Biochemist: The starting design is a 66-residue minibinder against SixA, a putative phosphohistidine phosphatase from Calditerrivibrio nitroreducens.

Target: MKVYFIRHAIAMEREEWKDDDLKRPLTKDGIKKFKSFFKKISRSLKKPDLLIASEAERSIATAKIIARIYDIDYKIDNRINPGADIMQYKLLLDEMADNNINSVAIVGHEPDLSNFISFYIAETALSLKLKKGAIVYVKDKVLYGLIQPDLI

Starting design: NLSADTGRPVTDEIIMEMMRLLREEGEEAMREYAAEKAREGVRARALLRHMNFLKWYVPMKEEAAQ

Predicted structure:
Amino acid sequence: MKVYFIRHAIAMEREEWKDDDLKRPLTKDGIKKFKSFFKKISRSLKKPDLLIASEAERSIATAKIIARIYDIDYKIDNRINPGADIMQYKLLLDEMADNNINSVAIVGHEPDLSNFISFYIAETALSLKLKKGAIVYVKDKVLYGLIQPDLI
Amino acid sequence: NLSADTGRPVTDEIIMEMMRLLREEGEEAMREYAAEKAREGVRARALLRHMNFLKWYVPMKEEAAQ
Repeated sequence: MKVYFIRHAIAMEREEWKDDDLKRPLTKDGIKKFKSFFKKISRSLKKPDLLIASEAERSIATAKIIARIYDIDYKIDNRINPGADIMQYKLLLDEMADNNINSVAIVGHEPDLSNFISFYIAETALSLKLKKGAIVYVKDKVLYGLIQPDLI
Repeated sequence: NLSADTGRPVTDEIIMEMMRLLREEGEEAMREYAAEKAREGVRARALLRHMNFLKWYVPMKEEAAQ
């Protein structure tokens, strides 16, 4: 199974947001930067069978951008919410595999993504830097790429 | 296939129990549990890799929650 692990785009600073952290939005600049970045990589990175966001607005808004570029829908799953354990990510991916899904993109959060990717592909600690909007492409538990927005 | 890790796969239940033991009883309790699973025919190298991962993950996860 192919998996795109995606960190949500640039959100407002926590200090500037006075409501529930799950409602903290992307910045206008974050939206523009992610659109430009994802349009470039979508030429080579094929659309997934499923696109999954967390309940966090910053994840949902990032997924909406991806969904529009690929002309696909997205779904919400709370097992990838901020602070999710590695076993919650594993349960989600095992369900996708059990339902014969060939590819999934998940829009998650740090450090949860780095922790799960380390578990998933290596079963050991990996020193990973996932900037906001970064994409990790994995196929059959093999790392194919880590794509940072500021490197392209 | 002398280089392959042989036996039954490490299940989710085993990983969750190893993690619980590490958190609640300590590294030695987790190690003893893993050794028992290896004697029962669970893949020994996979158990070792998971044990080493959890020794990194559990403390780091708790630090991030502060």

How does it sit?

Structural biologist: All structures and binding outcomes here are computed, not measured. From the binder's first helix, Asp12, Ile15 and Met16 meet target Met87, Lys90 and Phe119. Its third helix lays Phe53 and Tyr57 against target Ile86, with polar contacts on either side.

Biochemist: Binder Asp12 touches target Met87 and forms a salt bridge with Lys90, close to the like-charged Asp94. What is the expected outcome of p.Asp12Leu?

Structural biologist: Probably diminished binding compared with the start, with no reliable pose. Leucine removes the repulsion, but giving up a polar partner for Lys90 may cost more.

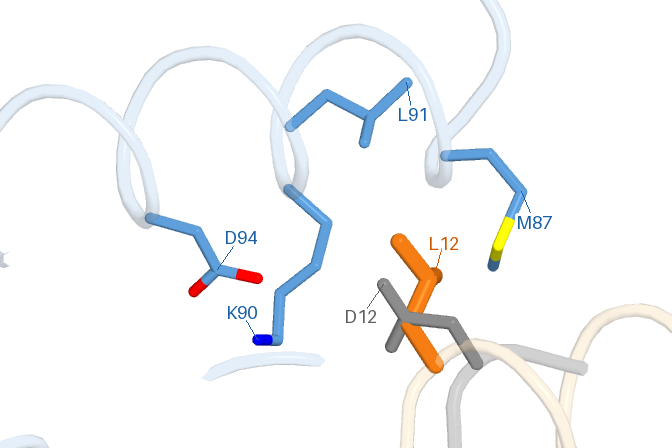
The p.Asp12Leu site, with the old side chain gray, the new one orange, and target Met87, Lys90, Leu91 and Asp94 blue. The close-ups each come from a single predicted structure, whose polar contacts are dashed; the discussion ignores those that don't recur across predictions.

Biochemist: Binder Phe53 rests against target Ile86, Ser118, Phe119, Glu123 and Thr124. Binder Tyr57 touches Asn115 and hydrogen-bonds to Asp85 and the Ile86 backbone. What would you expect p.Phe53Tyr with p.Tyr57Met to do to binding?

Structural biologist: Probably weaken it greatly. No dependable pose emerges. Burying a new hydroxyl at 53 or losing one at 57 could each be responsible.

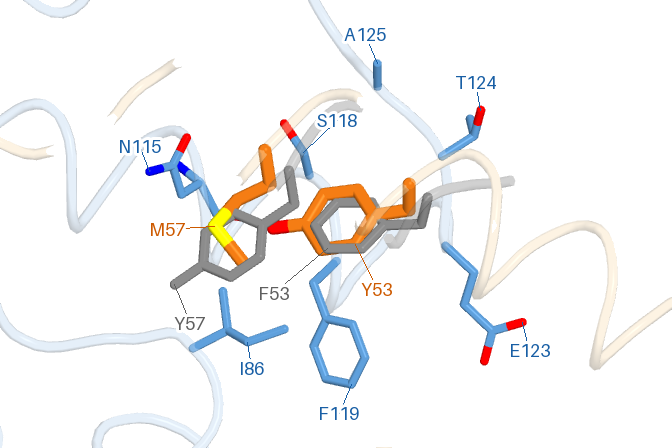
Substitutions p.Phe53Tyr and p.Tyr57Met beside target Ile86, Asn115 and Phe119.

Biochemist: After p.Phe53Ala alone, removing the ring beside target Ile86 and Phe119, does the binder bind more or less avidly?

Structural biologist: Far less avidly, the prediction suggests, and its placement is uncertain. A methyl group probably leaves that hydrophobic surface uncovered.

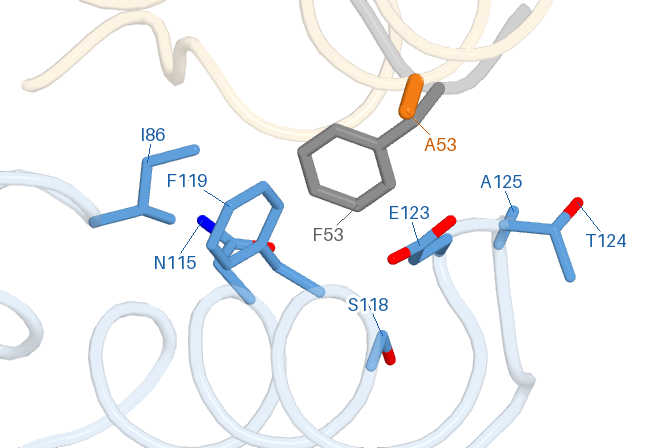
Substitution p.Phe53Ala beside target Ile86, Ser118 and Phe119.

Biochemist: Is complex formation favoured or disfavoured by p.Phe53Leu, replacing that same ring?

Structural biologist: Strongly disfavoured in the prediction, without a credible pose. Leucine is hydrophobic too, so the site seems to need phenylalanine's size or flat shape.

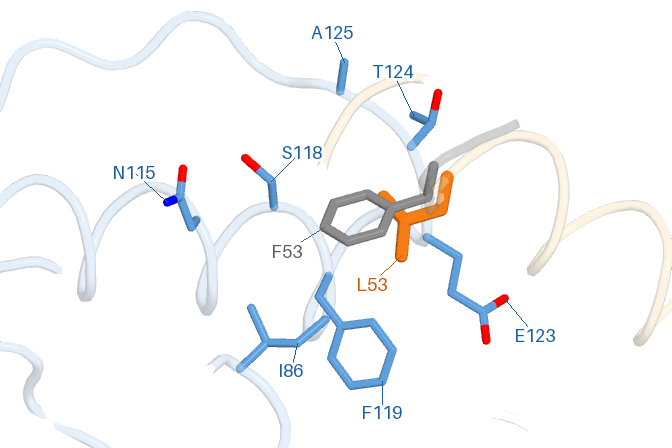
Substitution p.Phe53Leu near target Ile86, Phe119 and Thr124.

Biochemist: Binder Met60, on the third helix, only grazes target Asn115. How would p.Met60Arg change engagement?

Structural biologist: It is predicted to strengthen engagement. Arg60 hydrogen-bonds to Asn115, so a long hydrogen-bond donor probably suits this polar edge. This variant becomes the best design so far, and Arg60 carries forward.

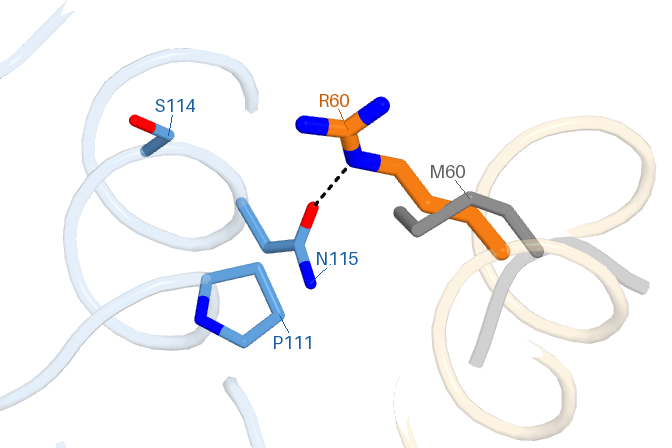
Substitution p.Met60Arg with target Pro111, Ser114 and Asn115.

Biochemist: Binder Tyr57 bonds to target Asp85 and Ile86, and Arg60 to Asn115. True or false: p.Tyr57Phe with p.Arg60Pro makes a weaker binder.

Structural biologist: True, it is predicted to be much weaker, with no trustworthy pose. Phenylalanine lacks the hydroxyl, while proline cannot donate a hydrogen bond and may distort the helix. Their effects cannot be separated here.

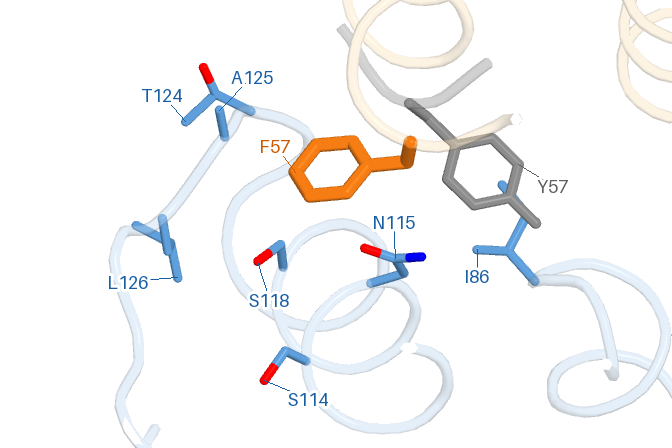
Substitution p.Tyr57Phe near target Ile86, Asn115 and Ser118.

Biochemist: Binder Ile15 lies against target Phe119. What outcome is expected from p.Ile15Arg?

Structural biologist: Probably diminished binding. Arg15 keeps touching Phe119 and bonds to its backbone, but approaches positively charged target Lys141. Contacts shift elsewhere: binder Asp12 pairs with Lys141 and leaves Met87, and Arg60 loses its bond to Asn115. The repulsion and losses may outweigh the gains, and Ile15 stays.

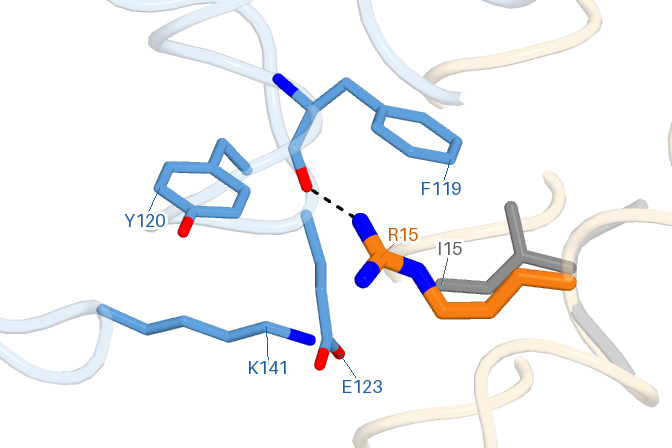
Substitution p.Ile15Arg near target Phe119, Glu123 and Lys141, with the old binder laid onto the new pose.

Biochemist: Back at binder Asp12, paired with target Lys90 near Asp94, what might p.Asp12Asn do to binding strength, if anything?

Structural biologist: It is expected to weaken it sharply. Losing the salt bridge may matter in this design, but without a reliable pose the contacts cannot settle that.

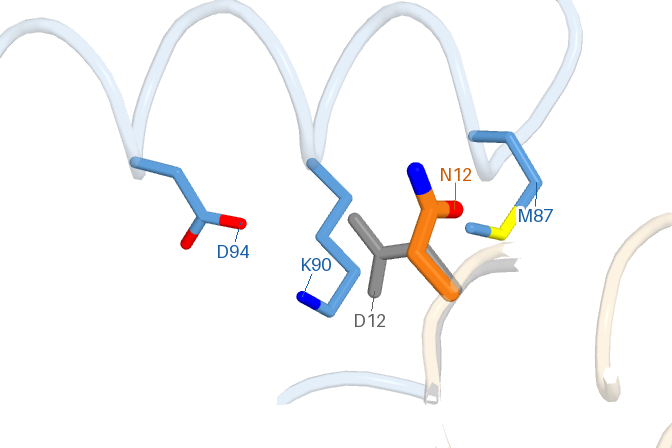
Substitution p.Asp12Asn laid onto the earlier pose, with target Met87, Lys90 and Asp94.

Biochemist: Binder Phe53 and Tyr57 both lean on target Ile86. After p.Phe53Trp with p.Tyr57His, is binding more or less avid?

Structural biologist: Much less avid, by prediction, and the arrangement is unresolved. Both remain aromatic, but tryptophan may be too bulky, or histidine too short to reach the target backbone.

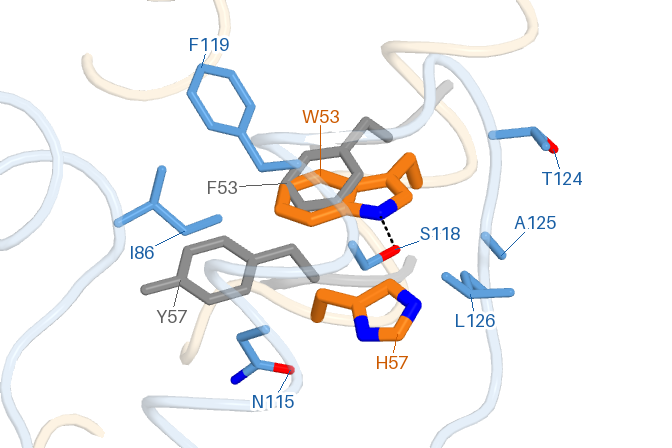
Substitutions p.Phe53Trp and p.Tyr57His with target Ile86, Asn115 and Phe119.

Biochemist: Binder Phe53 covers target Ile86 and Phe119, while Lys61 hydrogen-bonds to the backbone of target Gly83 and Ala84. Do p.Phe53Ile and p.Lys61Phe together favour or disfavour the complex?

Structural biologist: They heavily disfavour the modelled complex, leaving no convincing pose. Earlier variants make the loss of Phe53 a suspect, though the share due to Phe61 is unknown.

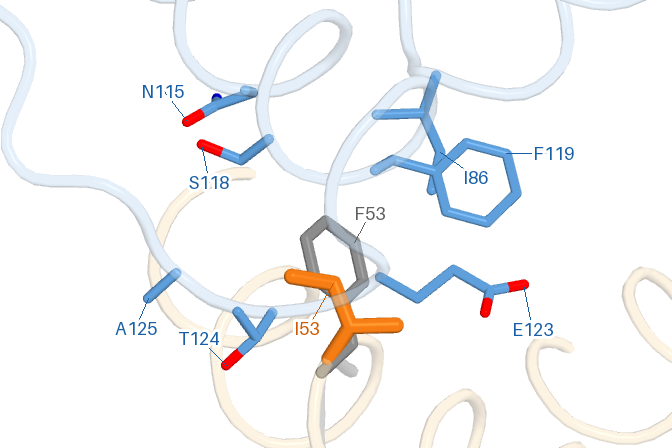
Substitution p.Phe53Ile beside target Ile86, Phe119 and Glu123.

Biochemist: How would p.Lys61Tyr, replacing the lysine at that Gly83–Ala84 target loop, change engagement?

Structural biologist: It strengthens predicted engagement. Tyr61 keeps a bond to the Gly83 backbone and rests against Asp85, although Asp85 loses its salt bridge with binder Arg23 and its hydrogen bond with Tyr57. A ring that both packs and bonds probably compensates. The best design so far now carries Arg60 and Tyr61.

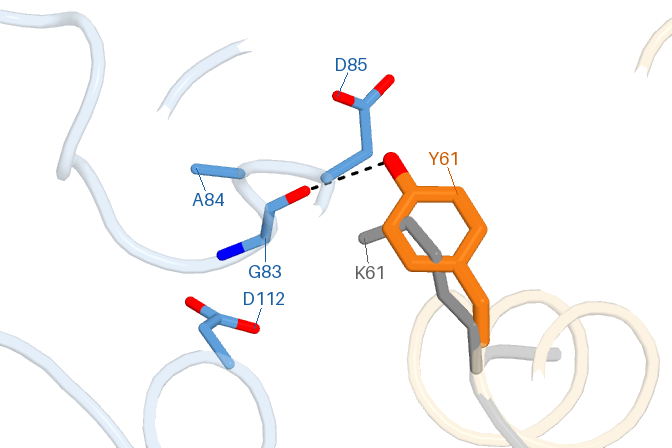
Substitution p.Lys61Tyr with target Gly83, Ala84, Asp85 and Asp112.

Biochemist: Binder Tyr57 still touches target Ile86 and Asn115 and bonds to the Ile86 backbone. True or false: p.Tyr57Asn weakens binding.

Structural biologist: True, computed binding falls steeply, and the binder cannot be placed with confidence. Asparagine can hydrogen-bond, but probably lacks the reach and packing surface.

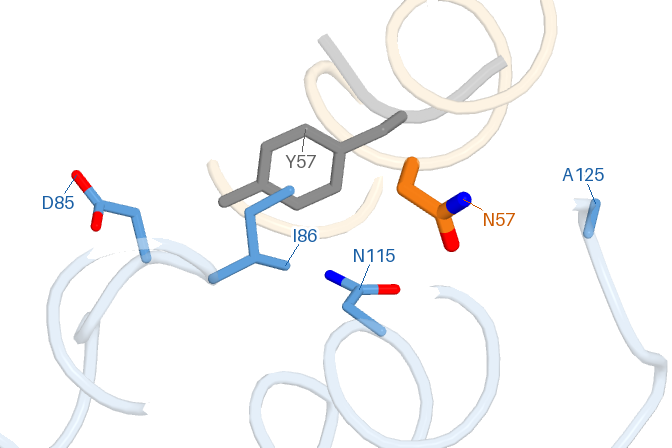
Substitution p.Tyr57Asn near target Asp85, Ile86 and Asn115.

Biochemist: Binder Asp12 pairs with target Lys90 near Asp94, and Ile15 now touches Met87 and Phe119. What is the expected outcome of p.Asp12Asn with p.Ile15Arg?

Structural biologist: Probably improved binding, although each was unfavourable alone. Asn12 touches target Met87 and Leu91 and hydrogen-bonds to Lys90 and Asp94. Arg15 lies along Met87, Phe119 and the like-charged Lys90, and forms a salt bridge with Glu123. Binder Met19 also gains contact with Asp85 and Met87.

The neutral amide plausibly turns repulsion into a bond while arginine supplies a new ion pair. However, the single substitutions were made without Tyr61, so that background may matter too. Both join the best design so far.

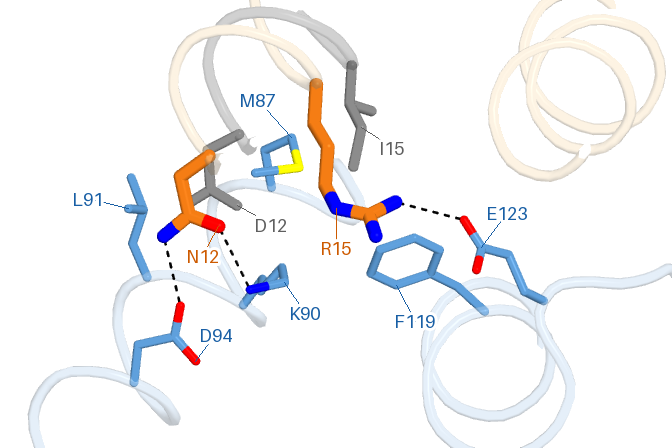
Substitutions p.Asp12Asn and p.Ile15Arg with target Met87, Lys90, Asp94, Phe119 and Glu123.

Biochemist: With binder Asn12 bridging target Lys90 and Asp94, what would you expect p.Asn12Phe to do to binding?

Structural biologist: Probably weaken it severely. There is no clear pose, but a bulky nonpolar ring seems ill suited to two charged neighbours.

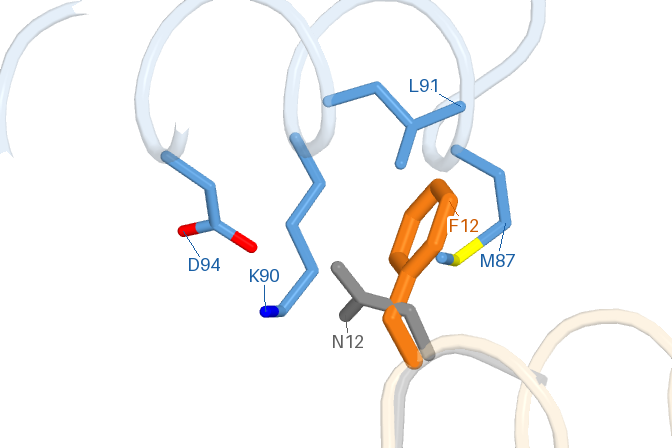
Substitution p.Asn12Phe laid onto the earlier pose, with target Met87, Lys90, Leu91 and Asp94.

Biochemist: Binder Tyr57 contacts target Asp85, Ile86 and Asn115, keeping its backbone bond. After p.Tyr57His alone, is binding more or less avid?

Structural biologist: Far less avid, it seems from the prediction, with the pose in doubt. The smaller ring probably cannot reproduce both tyrosine's packing and its bond to Ile86.

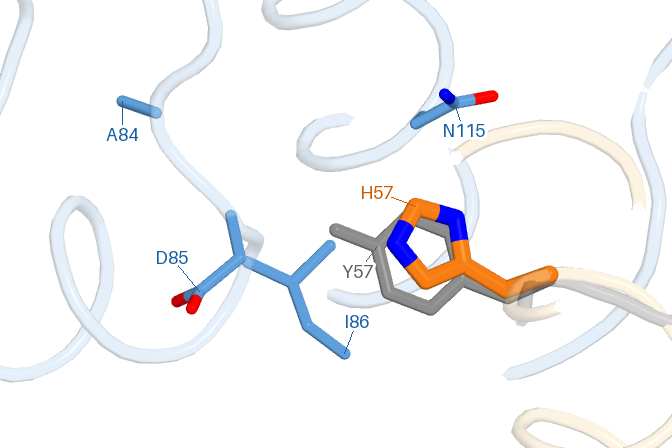
Substitution p.Tyr57His laid onto the earlier pose, with target Asp85, Ile86 and Asn115.

Biochemist: Binder Arg15 spans target Met87, Lys90 and Phe119 and pairs with Glu123. Is complex formation favoured or disfavoured by p.Arg15Ile?

Structural biologist: Disfavoured, as modelled. Ile15 touches only Met87, and binder Met19 loses contact with Asp85. Arginine therefore appears to help alongside Asn12 and Tyr61, perhaps because here it pairs with Glu123, whereas earlier it sat near Lys141. Arg15 stays.

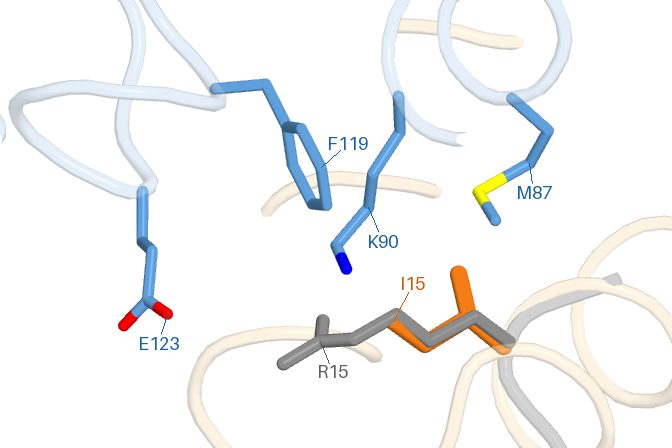
Substitution p.Arg15Ile with target Met87, Lys90, Phe119 and Glu123.

Biochemist: Which design is best overall?

Structural biologist: The one combining p.Asp12Asn, p.Ile15Arg, p.Met60Arg and p.Lys61Tyr. It is predicted to bind far better than the start, with a confidently modelled interface.

Final design: NLSADTGRPVTNEIRMEMMRLLREEGEEAMREYAAEKAREGVRARALLRHMNFLKWYVPRYEEAAQ

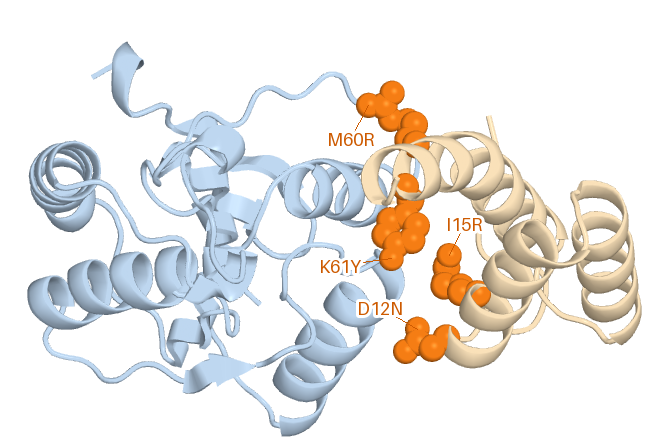
The final complex, with the target pale blue, the binder pale orange, and side chains that differ from the start as orange spheres.

Biochemist: What does this target want from a binder?

Structural biologist: The predictions favour two aromatic anchors on the binder's third helix: Phe53 against target Ile86 and Phe119, and Tyr57 reaching the Ile86 backbone. Tyrosine at 61 suits the target loop from Gly83 to Asp85. Arginine at 60 helps when introduced, though its bond to Asn115 is not among the final contacts.

On the first helix, they favour a small neutral amide at 12, between target Lys90 and Asp94, together with arginine at 15 reaching Glu123. That preference depends on context, since neither helps alone in the earlier design.

They argue against hydrophobic residues at 12, smaller aliphatic ones at 53 and shorter polar ones at 57. Other rings at 53 and proline at 60 also look risky, although they appear only in paired substitutions.